The target is a CENP-V/GFA domain-containing protein from leotiomyceta.

Target sequence: MPKGSCLCGQIQYEYTGEPTMTALCHCHACQKWCGATASSNLLLPRNQFELLQGTPKSFEKPGDSGKINKRSFCGTCGSSLFGELELMPQFVGIKAG

Starting antibody Fv, each chain numbered sequentially: VH: QVQLQESGPGLVKPSETLSLTCTVSGFSEEFFKDHWVRQAPGKGLEWLGVIDSGGGTHYNTPFTSRLTISVDTSKNQFSLKLSSVTAADTAVYYCARHVSILSGHWGQGTLVTVSS VL: EIVLTQSPDFQSVTPKEKVTITCRASQSVWASLHWYQQKPDQSPKLLIKHTNRLMSGIPSRFSGSGSGTDFTLTINSLEAEDAATYYCQQTRDTPPTFGQGTKLEIK

Co-folded model of the target and the binder:
């Protein structure tokens, strides 16, 4: 079963199945969040993703639709981990690392 | 096949500490979350708290001053201590281990009665 | 803390009928809403995870739907063995919370 973690290992997660899609996001918010010109995302059904260890910190901000975007990261090492959208609550975007 | 079994005294005196151990047998993952949930007689389910494989804990707000959850990975056990108990703490106590998105395992529950 | 309110508290139902149980959250839990079945003197059993993911070994007559604050558990053709208490649970926010339960009895 595929697993992922933050750089320091305090946050551990897993997901199942194949990603629905892989995308690069060039929006200004994703550039600021990742500190890069684009953000890599693996889009998965939320019901195929689970935190197994640790508690990420999160930042919530309205997106272009006015619905909340929640971006989760490790509070210790700062790694970007995954994003969630209120508009599409059945999905999660995992930062490809 | 993962199996969980609660153990500990079924009767605890008021003001003393309720202490339970959950023993996990069978397959064991490196990463997990271990929960305690209780159910007072004839009532619904109440989440008490969690400890994860990294030792991180989170307790339900009413219990933060009285509850300690710990894990011993070498014995594949996790435990609950609830101090200063009263009759209101009488319940069936369940342990549960969540090891993947596809599986979670519950013990059979153990009744703990708080009585003089 | 997020409060989950189930409806109805109790329902007496006839076998083969469709049963609908609702769960309303005091604030959005997005899709992080789960359903448990508890038979007398047994531990809770997870039926549905994350709104609509049916767990392995659970009969296909069970299904879940909803999002945000309003969720539904449906039993499409009730069997006698489905007599139990059903709980919804949210895991969007800490602490995770359970609904008060819906008891189903078979006529």
């Amino acid at each position: 079963m595929p697993k992922g973690s933050c750089l320091c290992g305090q946050i551990q997660y897993e997901y199942t199945g194949e990603p629905t899609m892989t995308a690069l996001c060039h929006c200004h918010a994703c550039q600021k969040w990742c500190g890069a010109t684009a953000s890599s995302n693996l889009l998965l059904p939320r019901n195929q993703f689970e935190l197994l260890q640790g508690t990420p910190k999160s930042f919530e901000k309205p997106g272009d639709s006015g619905k909340i975007n929640k971006r989760s990261f490790c509070g210790t090492c700062g790694s970007s981990l995954f994003g969630e959208l209120e508009l599409m609550p059945q999905f999660v975007g995992i930062k490809a690392g | 096949q993962v199996q969980l079994q609660e153990s500990g005294p079924g009767l605890v005196k008021p003001s003393e500490t309720l202490s339970l151990t959950c023993t996990v047998s069978g397959f064991s993952e490196e990463f997990f979350k271990d929960h305690w949930v209780r159910q007072a007689p004839g009532k619904g389910l109440e989440w008490l708290g969690v400890i994860d494989s990294g030792g991180g804990t989170h307790y339900n707000t009413p219990f933060t001053s009285r509850l300690t959850i710990s894990v011993d990975t070498s014995k594949n056990q996790f435990s609950l201590k609830l101090s200063s108990v009263t009759a209101a703490d009488t319940a069936v106590y369940y342990c549960a281990r969540h090891v993947s998105i596809l599986s979670g395992h519950w013990g059979q529950g153990t009744l703990v009665t708080v009585s003089s | 803390e997020i409060v989950l309110t189930q409806s109805p508290d109790f329902q007496s139902v006839t076998p083969k009928e469709k049963v609908t149980i609702t769960c309303r959250a005091s604030q959005s839990v997005w899709a992080s809403l789960h359903w448990y079945q508890q038979k007398p003197d047994q531990s809770p059993k997870l039926l549905i995870k994350h709104t609509n993911r049916l767990m392995s070994g659970i009969p296909s007559r069970f299904s879940g739907s909803g999002s945000g604050t309003d969720f539904t558990l449906t039993i499409n053709s009730l069997e006698a063995e489905d007599a139990a208490t059903y709980y919804c649970q949210q895991t969007r926010d800490t602490p995770p919370t359970f609904g008060q339960g819906t008891k189903l009895e078979i006529k």

All structures and binding effects here come from computation, not from measurement.

The first variant, with tryptophan in place of heavy Phe31 and aspartate in place of light Lys49, looked like a long step backward in predicted binding. Phe31 had rested against the target's Gln12, Leu52 and Gln53, while Lys49 had formed a salt bridge with target Glu50. The variant could not be placed reliably on the target. Aspartate would bring a negative charge toward Glu50, although the bulkier tryptophan may also have contributed.

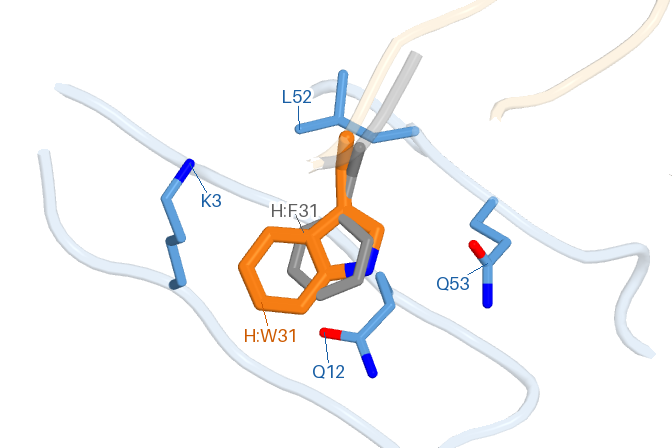
Tryptophan in place of heavy Phe31 near target Gln12, Leu52 and Gln53, with the old side chain gray, the new one orange and target residues blue. Here and below, any dashes link polar atoms that lie close in one sampled model; the text follows the consensus of the predictions, so the two can differ.

The variant with arginine in place of heavy Gly54 and threonine in place of light Lys49 showed far poorer predicted binding. The glycine's backbone had hydrogen-bonded to target Gln53, and threonine, being short and uncharged, cannot reproduce the lysine's bridge to target Glu50. No dependable complex emerged, and the two effects could not be separated.

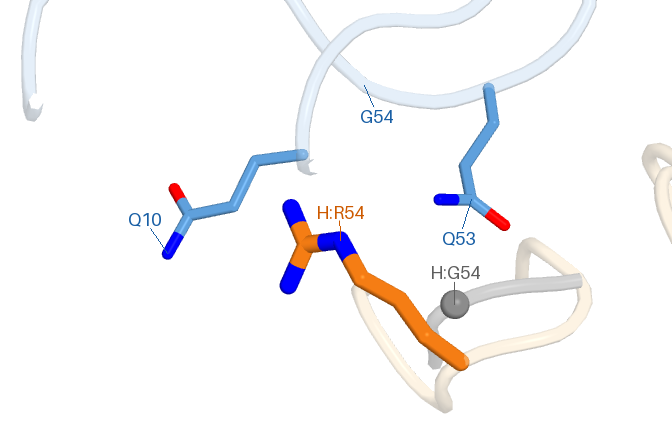
Arginine in place of heavy Gly54, with target Gln10, Gln53 and Gly54.

In terms of modelled binding, leucine in place of heavy Ile101 left the binder about on par with the parent sequence. This CDR-H3 residue had made a backbone hydrogen bond to target Glu14 and nestled against target Thr16, Gln48, Phe49 and Glu50. Leucine kept all of that and also leaned on target Glu14 and Tyr15. The site seemed to accept either branched hydrocarbon, and isoleucine stayed.

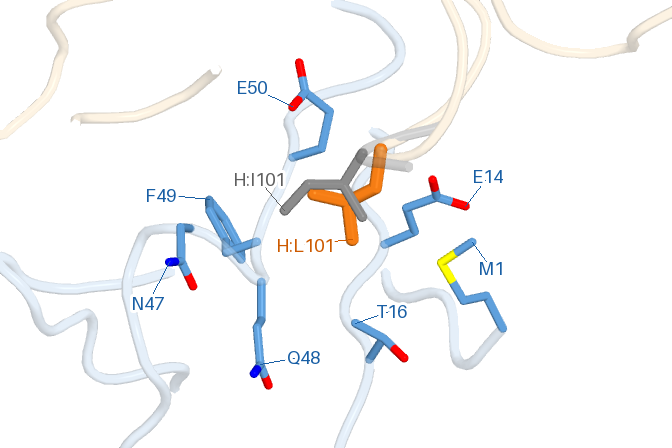
Leucine in place of heavy Ile101, with target Glu14, Thr16, Gln48, Phe49 and Glu50.

With phenylalanine in place of heavy Leu102, the binder's predicted grip was kept much as it was. The CDR-H3 leucine had touched target Met1, and the ring reached target Thr16 as well. More hydrophobic surface here apparently bought nothing, and the swap was not carried forward.

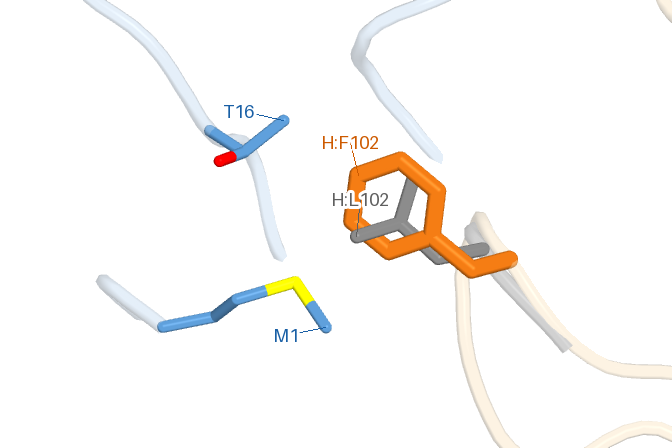
Phenylalanine in place of heavy Leu102, with target Met1 and Thr16.

Tyrosine in place of light Lys49 looked like a severe setback for predicted binding. This swap alone left the binder without a convincing position on the target. Although Lys49 belongs to the framework, its pairing with target Glu50 appeared to be an anchor that a large, uncharged ring could not replace. Losing the lysine may therefore have been enough to explain both earlier double swaps.

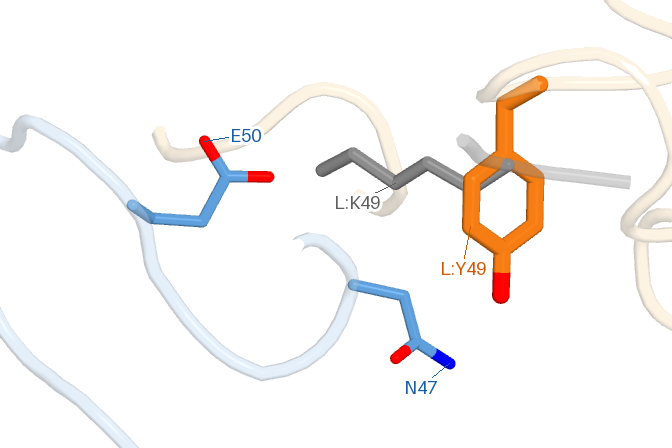
Tyrosine in place of light Lys49, with target Asn47 and Glu50.

The variant with proline in place of heavy Asp52 and glycine in place of light Arg92 showed much poorer computed binding. Asp52, in CDR-H2, had lain against target Gln53 and hydrogen-bonded to the backbone of target Gly54. Arg92, in CDR-L3, had formed a salt bridge with target Glu84 while lying against the similarly charged target Lys70. No trustworthy arrangement was found afterward. Proline lacks a polar side chain and constrains the backbone, while glycine gives up the salt bridge, so either could have done the damage.

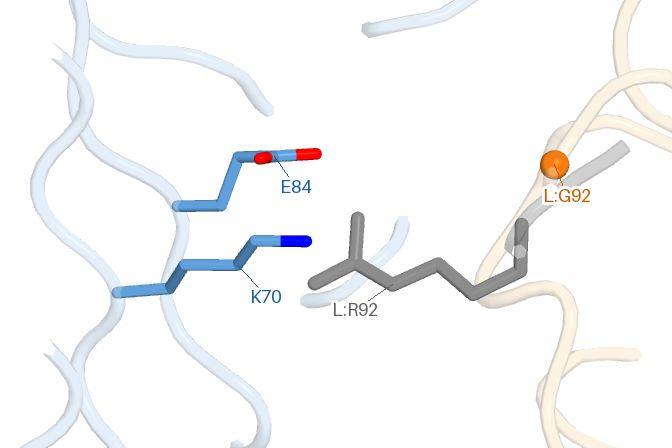
Glycine in place of light Arg92, with target Lys70 and Glu84.

In terms of predicted binding, histidines in place of both heavy Gly54 and light Lys49 made the binder far inferior to the parent sequence. The glycine had bonded to target Gln53 and the lysine to target Glu50, but the new complex was too uncertain to read. Histidine is shorter than lysine and mostly uncharged at neutral pH, so it was probably a poor partner for the glutamate. The cost at heavy position 54 remained unknown.

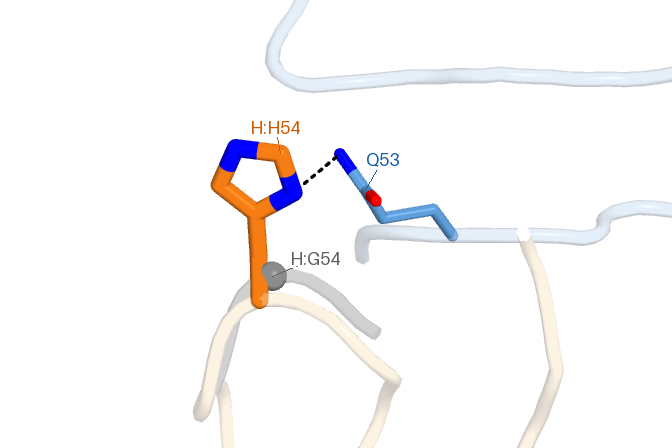
Histidine in place of heavy Gly54, with target Gln53.

Tyrosine in place of heavy Ser53 loosened the binder's modelled grip. The CDR-H2 serine had hydrogen-bonded to target Gln53, whereas tyrosine found no lasting contact, and the neighbouring bond from the heavy Gly54 backbone to Gln53 disappeared too. Both side chains carry a hydroxyl, but tyrosine holds it much farther out, which likely spoiled the close fit of this loop.

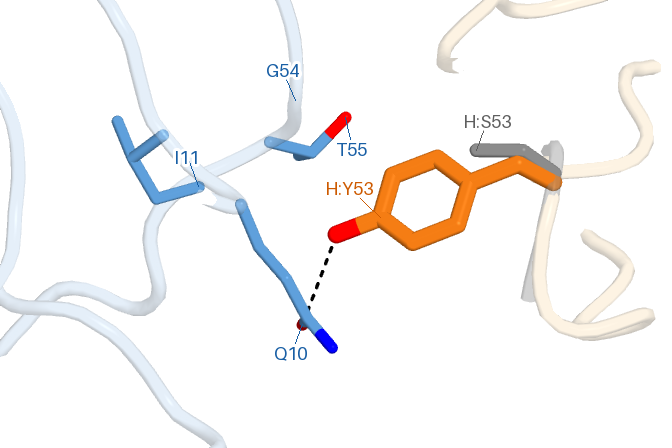
Tyrosine in place of heavy Ser53, with the old binder laid onto the new pose near target Gln10, Ile11, Gly54 and Thr55.

The variant with histidine in place of heavy Phe31 and asparagine in place of heavy Ser100 looked like a step backward in predicted binding. In CDR-H1, histidine met the same target residues as phenylalanine: Gln12, Leu52 and Gln53. In CDR-H3, serine had only grazed target Met1, Glu14 and Leu52, and asparagine settled against Met1. Heavy Lys33 also gained contact with target Leu51. These contacts did not explain the decline, though a more polar ring may have suited Leu52 less well.

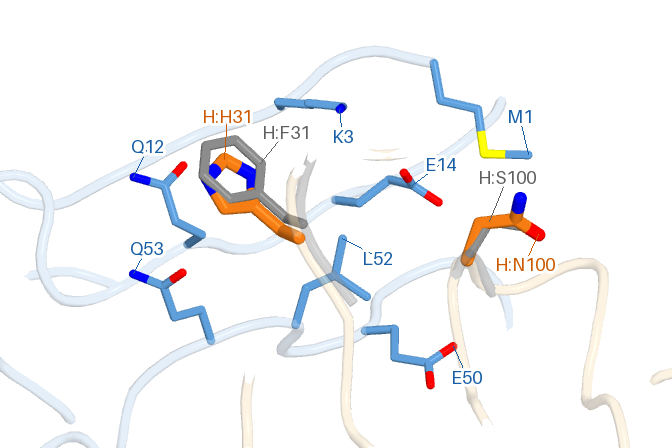
Histidine in place of heavy Phe31 and asparagine in place of heavy Ser100, with target Met1, Gln12, Glu14, Leu52 and Gln53.

The variant with tyrosine in place of heavy Phe31 and tryptophan in place of light Arg92 showed poorer predicted binding. Tyrosine retained the phenylalanine's partners. Tryptophan lay against target Lys70 and Glu84 without a salt bridge, and light Trp30 lost its contact with Lys70. Giving up the bridge plausibly cost more than was saved by removing a positive charge beside the lysine, but the tyrosine could have shared the blame.

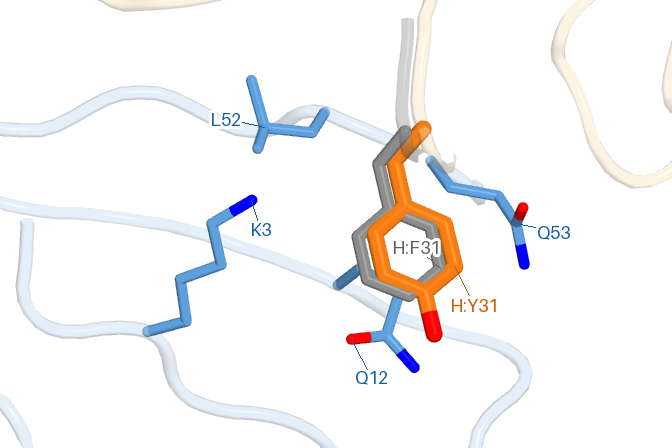
Tyrosine in place of heavy Phe31, with target Lys3, Gln12, Leu52 and Gln53.

In terms of computed binding, alanine in place of heavy Val99 together with glycine in place of heavy Ser100 made the binder superior to the parent sequence. Both CDR-H3 positions only brushed the target, before and after, around its Leu52. Elsewhere, heavy Lys33 gained a hydrogen bond to the backbone of target Gly54 and light Ser28 gained one to target Glu86, while heavy His98 and Ile101 lost contact with target Glu50. Smaller residues may have let the loop and its neighbours settle more comfortably. Neither swap could be credited alone, and both entered the parent sequence.

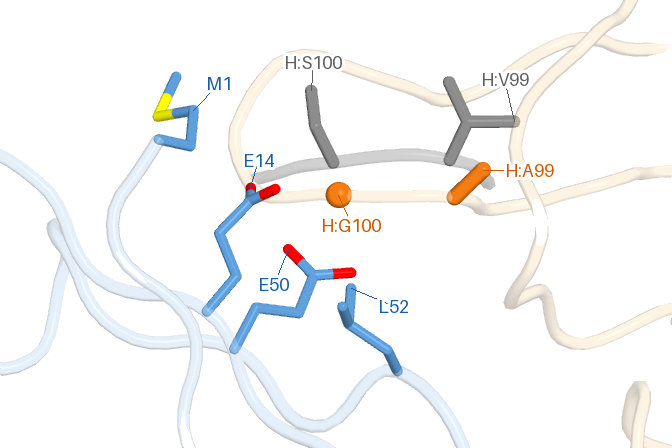
Alanine in place of heavy Val99 and glycine in place of heavy Ser100, with target Met1, Glu14, Glu50 and Leu52.

Glutamate in place of heavy Gly54, combined with glutamine in place of light Trp30, looked like a large loss in predicted binding. The CDR-L1 tryptophan had spread across target Ile68, Lys70, Glu84, Leu85 and Glu86, a surface that a slim, polar glutamine would struggle to cover. The variant had no credible placement, however, and disruption of the glycine's bond to target Gln53 could not be excluded.

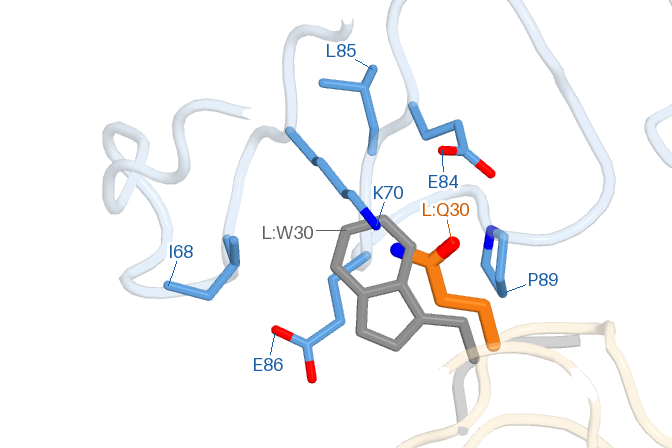
Glutamine in place of light Trp30, with the variant laid onto the earlier design's pose near target Ile68, Lys70, Glu84, Leu85, Glu86 and Pro89.

The variant with serine in place of heavy Asp52 and asparagine in place of light Arg92 showed poorer modelled binding. Serine preserved the aspartate's contacts with target Gln53 and Gly54. Asparagine hydrogen-bonded to target Lys70, but the bridge to target Glu84 was gone. Light Ser28 also lost its bond to target Glu86, and light Ala31 traded target Pro89 for target Arg46, leaving light Ser67 to meet the proline. The missing arginine seemed the likelier cause, though it was not tested alone.

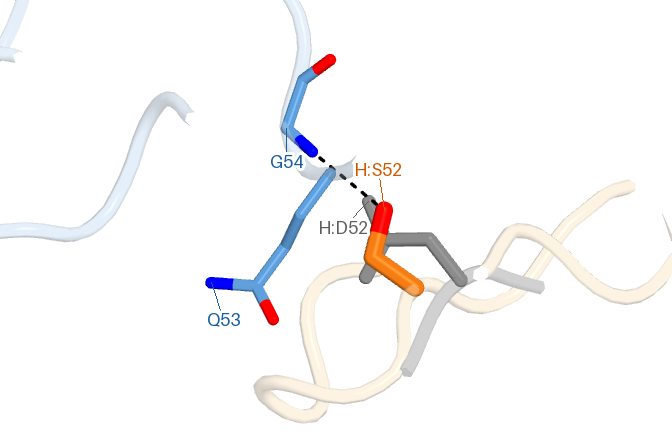
Serine in place of heavy Asp52, with target Gln53 and Gly54.

In terms of predicted binding, glutamate in place of heavy Gly56 made the binder superior to the parent sequence. The CDR-H2 glycine had made no consistent contact, whereas glutamate reached out to hydrogen-bond with target Thr55. A carboxylate is a good acceptor, and this bond apparently outweighed the loss of one between light Arg53 and the backbone of target Asn47. The swap was carried forward.

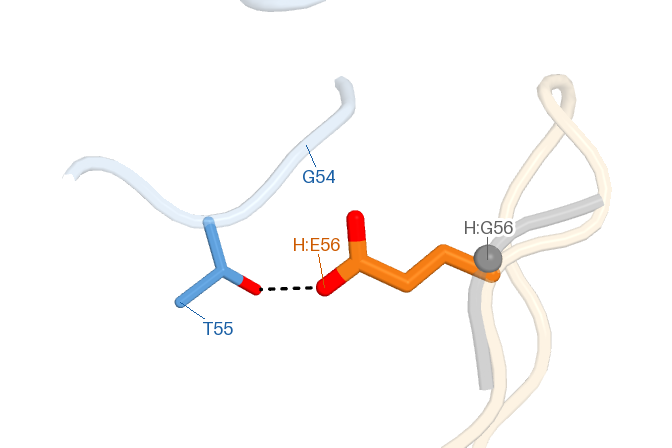
Glutamate in place of heavy Gly56, with target Gly54 and Thr55.

With arginine in place of heavy Lys33, the binder's expected grip stayed about the same. The CDR-H1 lysine had run along target Leu51 and Leu52 and bonded to the backbone of target Gly54. Arginine kept only the hydrogen bond, suggesting that either long, basic donor could serve. Lysine remained in the parent sequence.

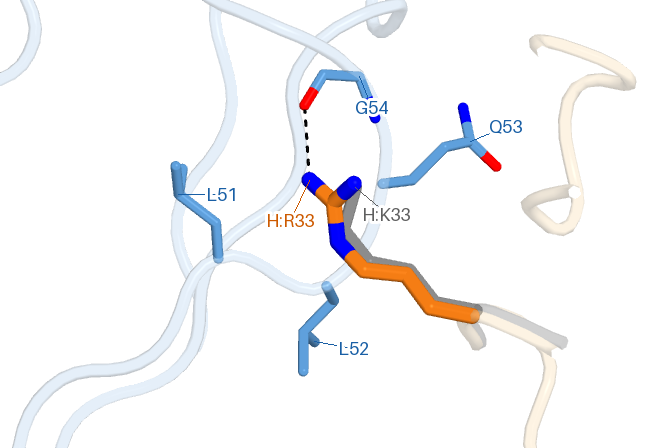
Arginine in place of heavy Lys33, with target Leu51, Leu52, Gln53 and Gly54.

Aspartate in place of heavy Leu102 looked like an improvement in predicted binding. Leucine had rested on target Met1, which aspartate scarcely reached, and light Arg53 regained its bond to the backbone of target Asn47. Since phenylalanine had added nothing here, hydrophobic contact with Met1 seemed dispensable. An acid might suit the target's positively charged amino terminus, but no such pairing was seen and the cause stayed uncertain. Aspartate joined the parent sequence.

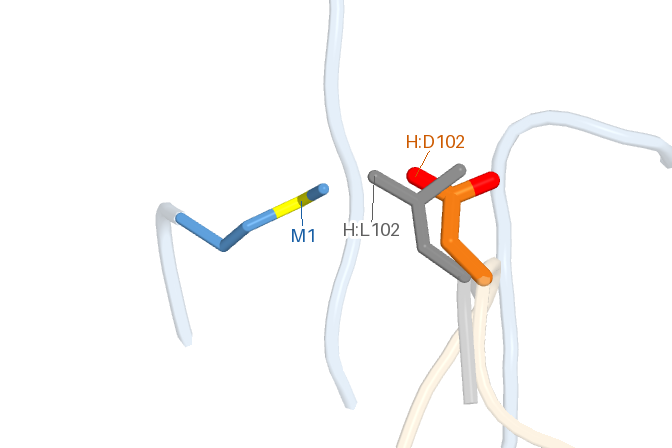
Aspartate in place of heavy Leu102, with target Met1.

The variant with asparagine in place of heavy Gly54 showed essentially unchanged predicted binding. The glycine's backbone bond to target Gln53 gave way to packing against that residue, which heavy Lys33 now also touched. Asparagine tolerates some of the turn shapes that glycine favors, which may explain the even trade. Glycine was retained, although it did not appear indispensable.

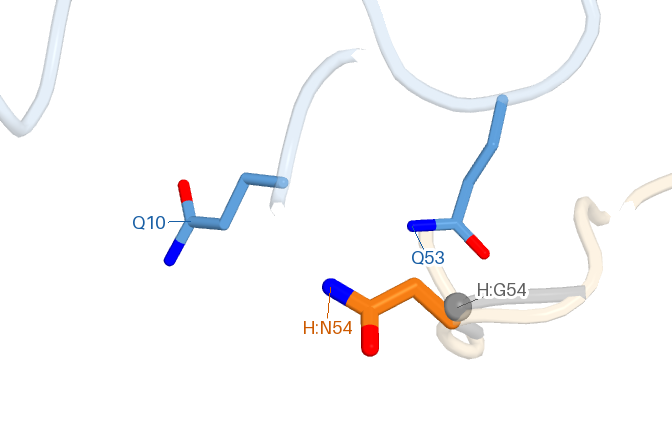
Asparagine in place of heavy Gly54, with target Gln10 and Gln53.

The best design overall carried Glu56, Ala99, Gly100 and Asp102 in the heavy chain, with the light chain unchanged. Its predicted binding was far better than that of the starting antibody, and its interface was modelled with confidence.

Final sequence: VH: QVQLQESGPGLVKPSETLSLTCTVSGFSEEFFKDHWVRQAPGKGLEWLGVIDSGGETHYNTPFTSRLTISVDTSKNQFSLKLSSVTAADTAVYYCARHAGIDSGHWGQGTLVTVSS VL: EIVLTQSPDFQSVTPKEKVTITCRASQSVWASLHWYQQKPDQSPKLLIKHTNRLMSGIPSRFSGSGSGTDFTLTINSLEAEDAATYYCQQTRDTPPTFGQGTKLEIK

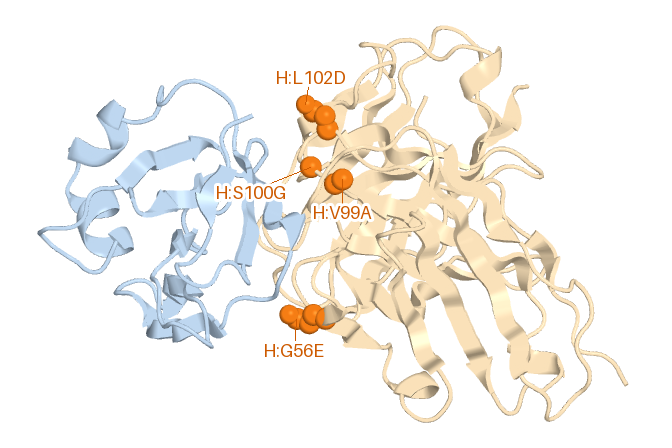
The whole final complex, with the target pale blue, the binder pale orange and the side chains that differ from the start as orange spheres.

On the light chain, the predictions favored lysine at position 49 opposite target Glu50, and every variant that lacked it fared far worse. They also favored arginine at 92 for target Glu84 and tryptophan at 30 over the patch around target Ile68 and Leu85, though that evidence came only from paired swaps.

On the heavy chain, they favored a close fit along the target from Leu51 to Thr55. This meant phenylalanine at position 31, lysine or arginine at 33, a small hydrogen-bonding residue such as aspartate at 52, serine at 53, glycine or asparagine at 54, and glutamate at 56. In CDR-H3 they favored the small pair of alanine and glycine at 99 and 100, isoleucine or leucine at 101, and aspartate over a hydrophobic residue at 102. The changes to avoid were removing either light-chain salt bridge, shrinking light Trp30 and putting a bulky ring at heavy position 53.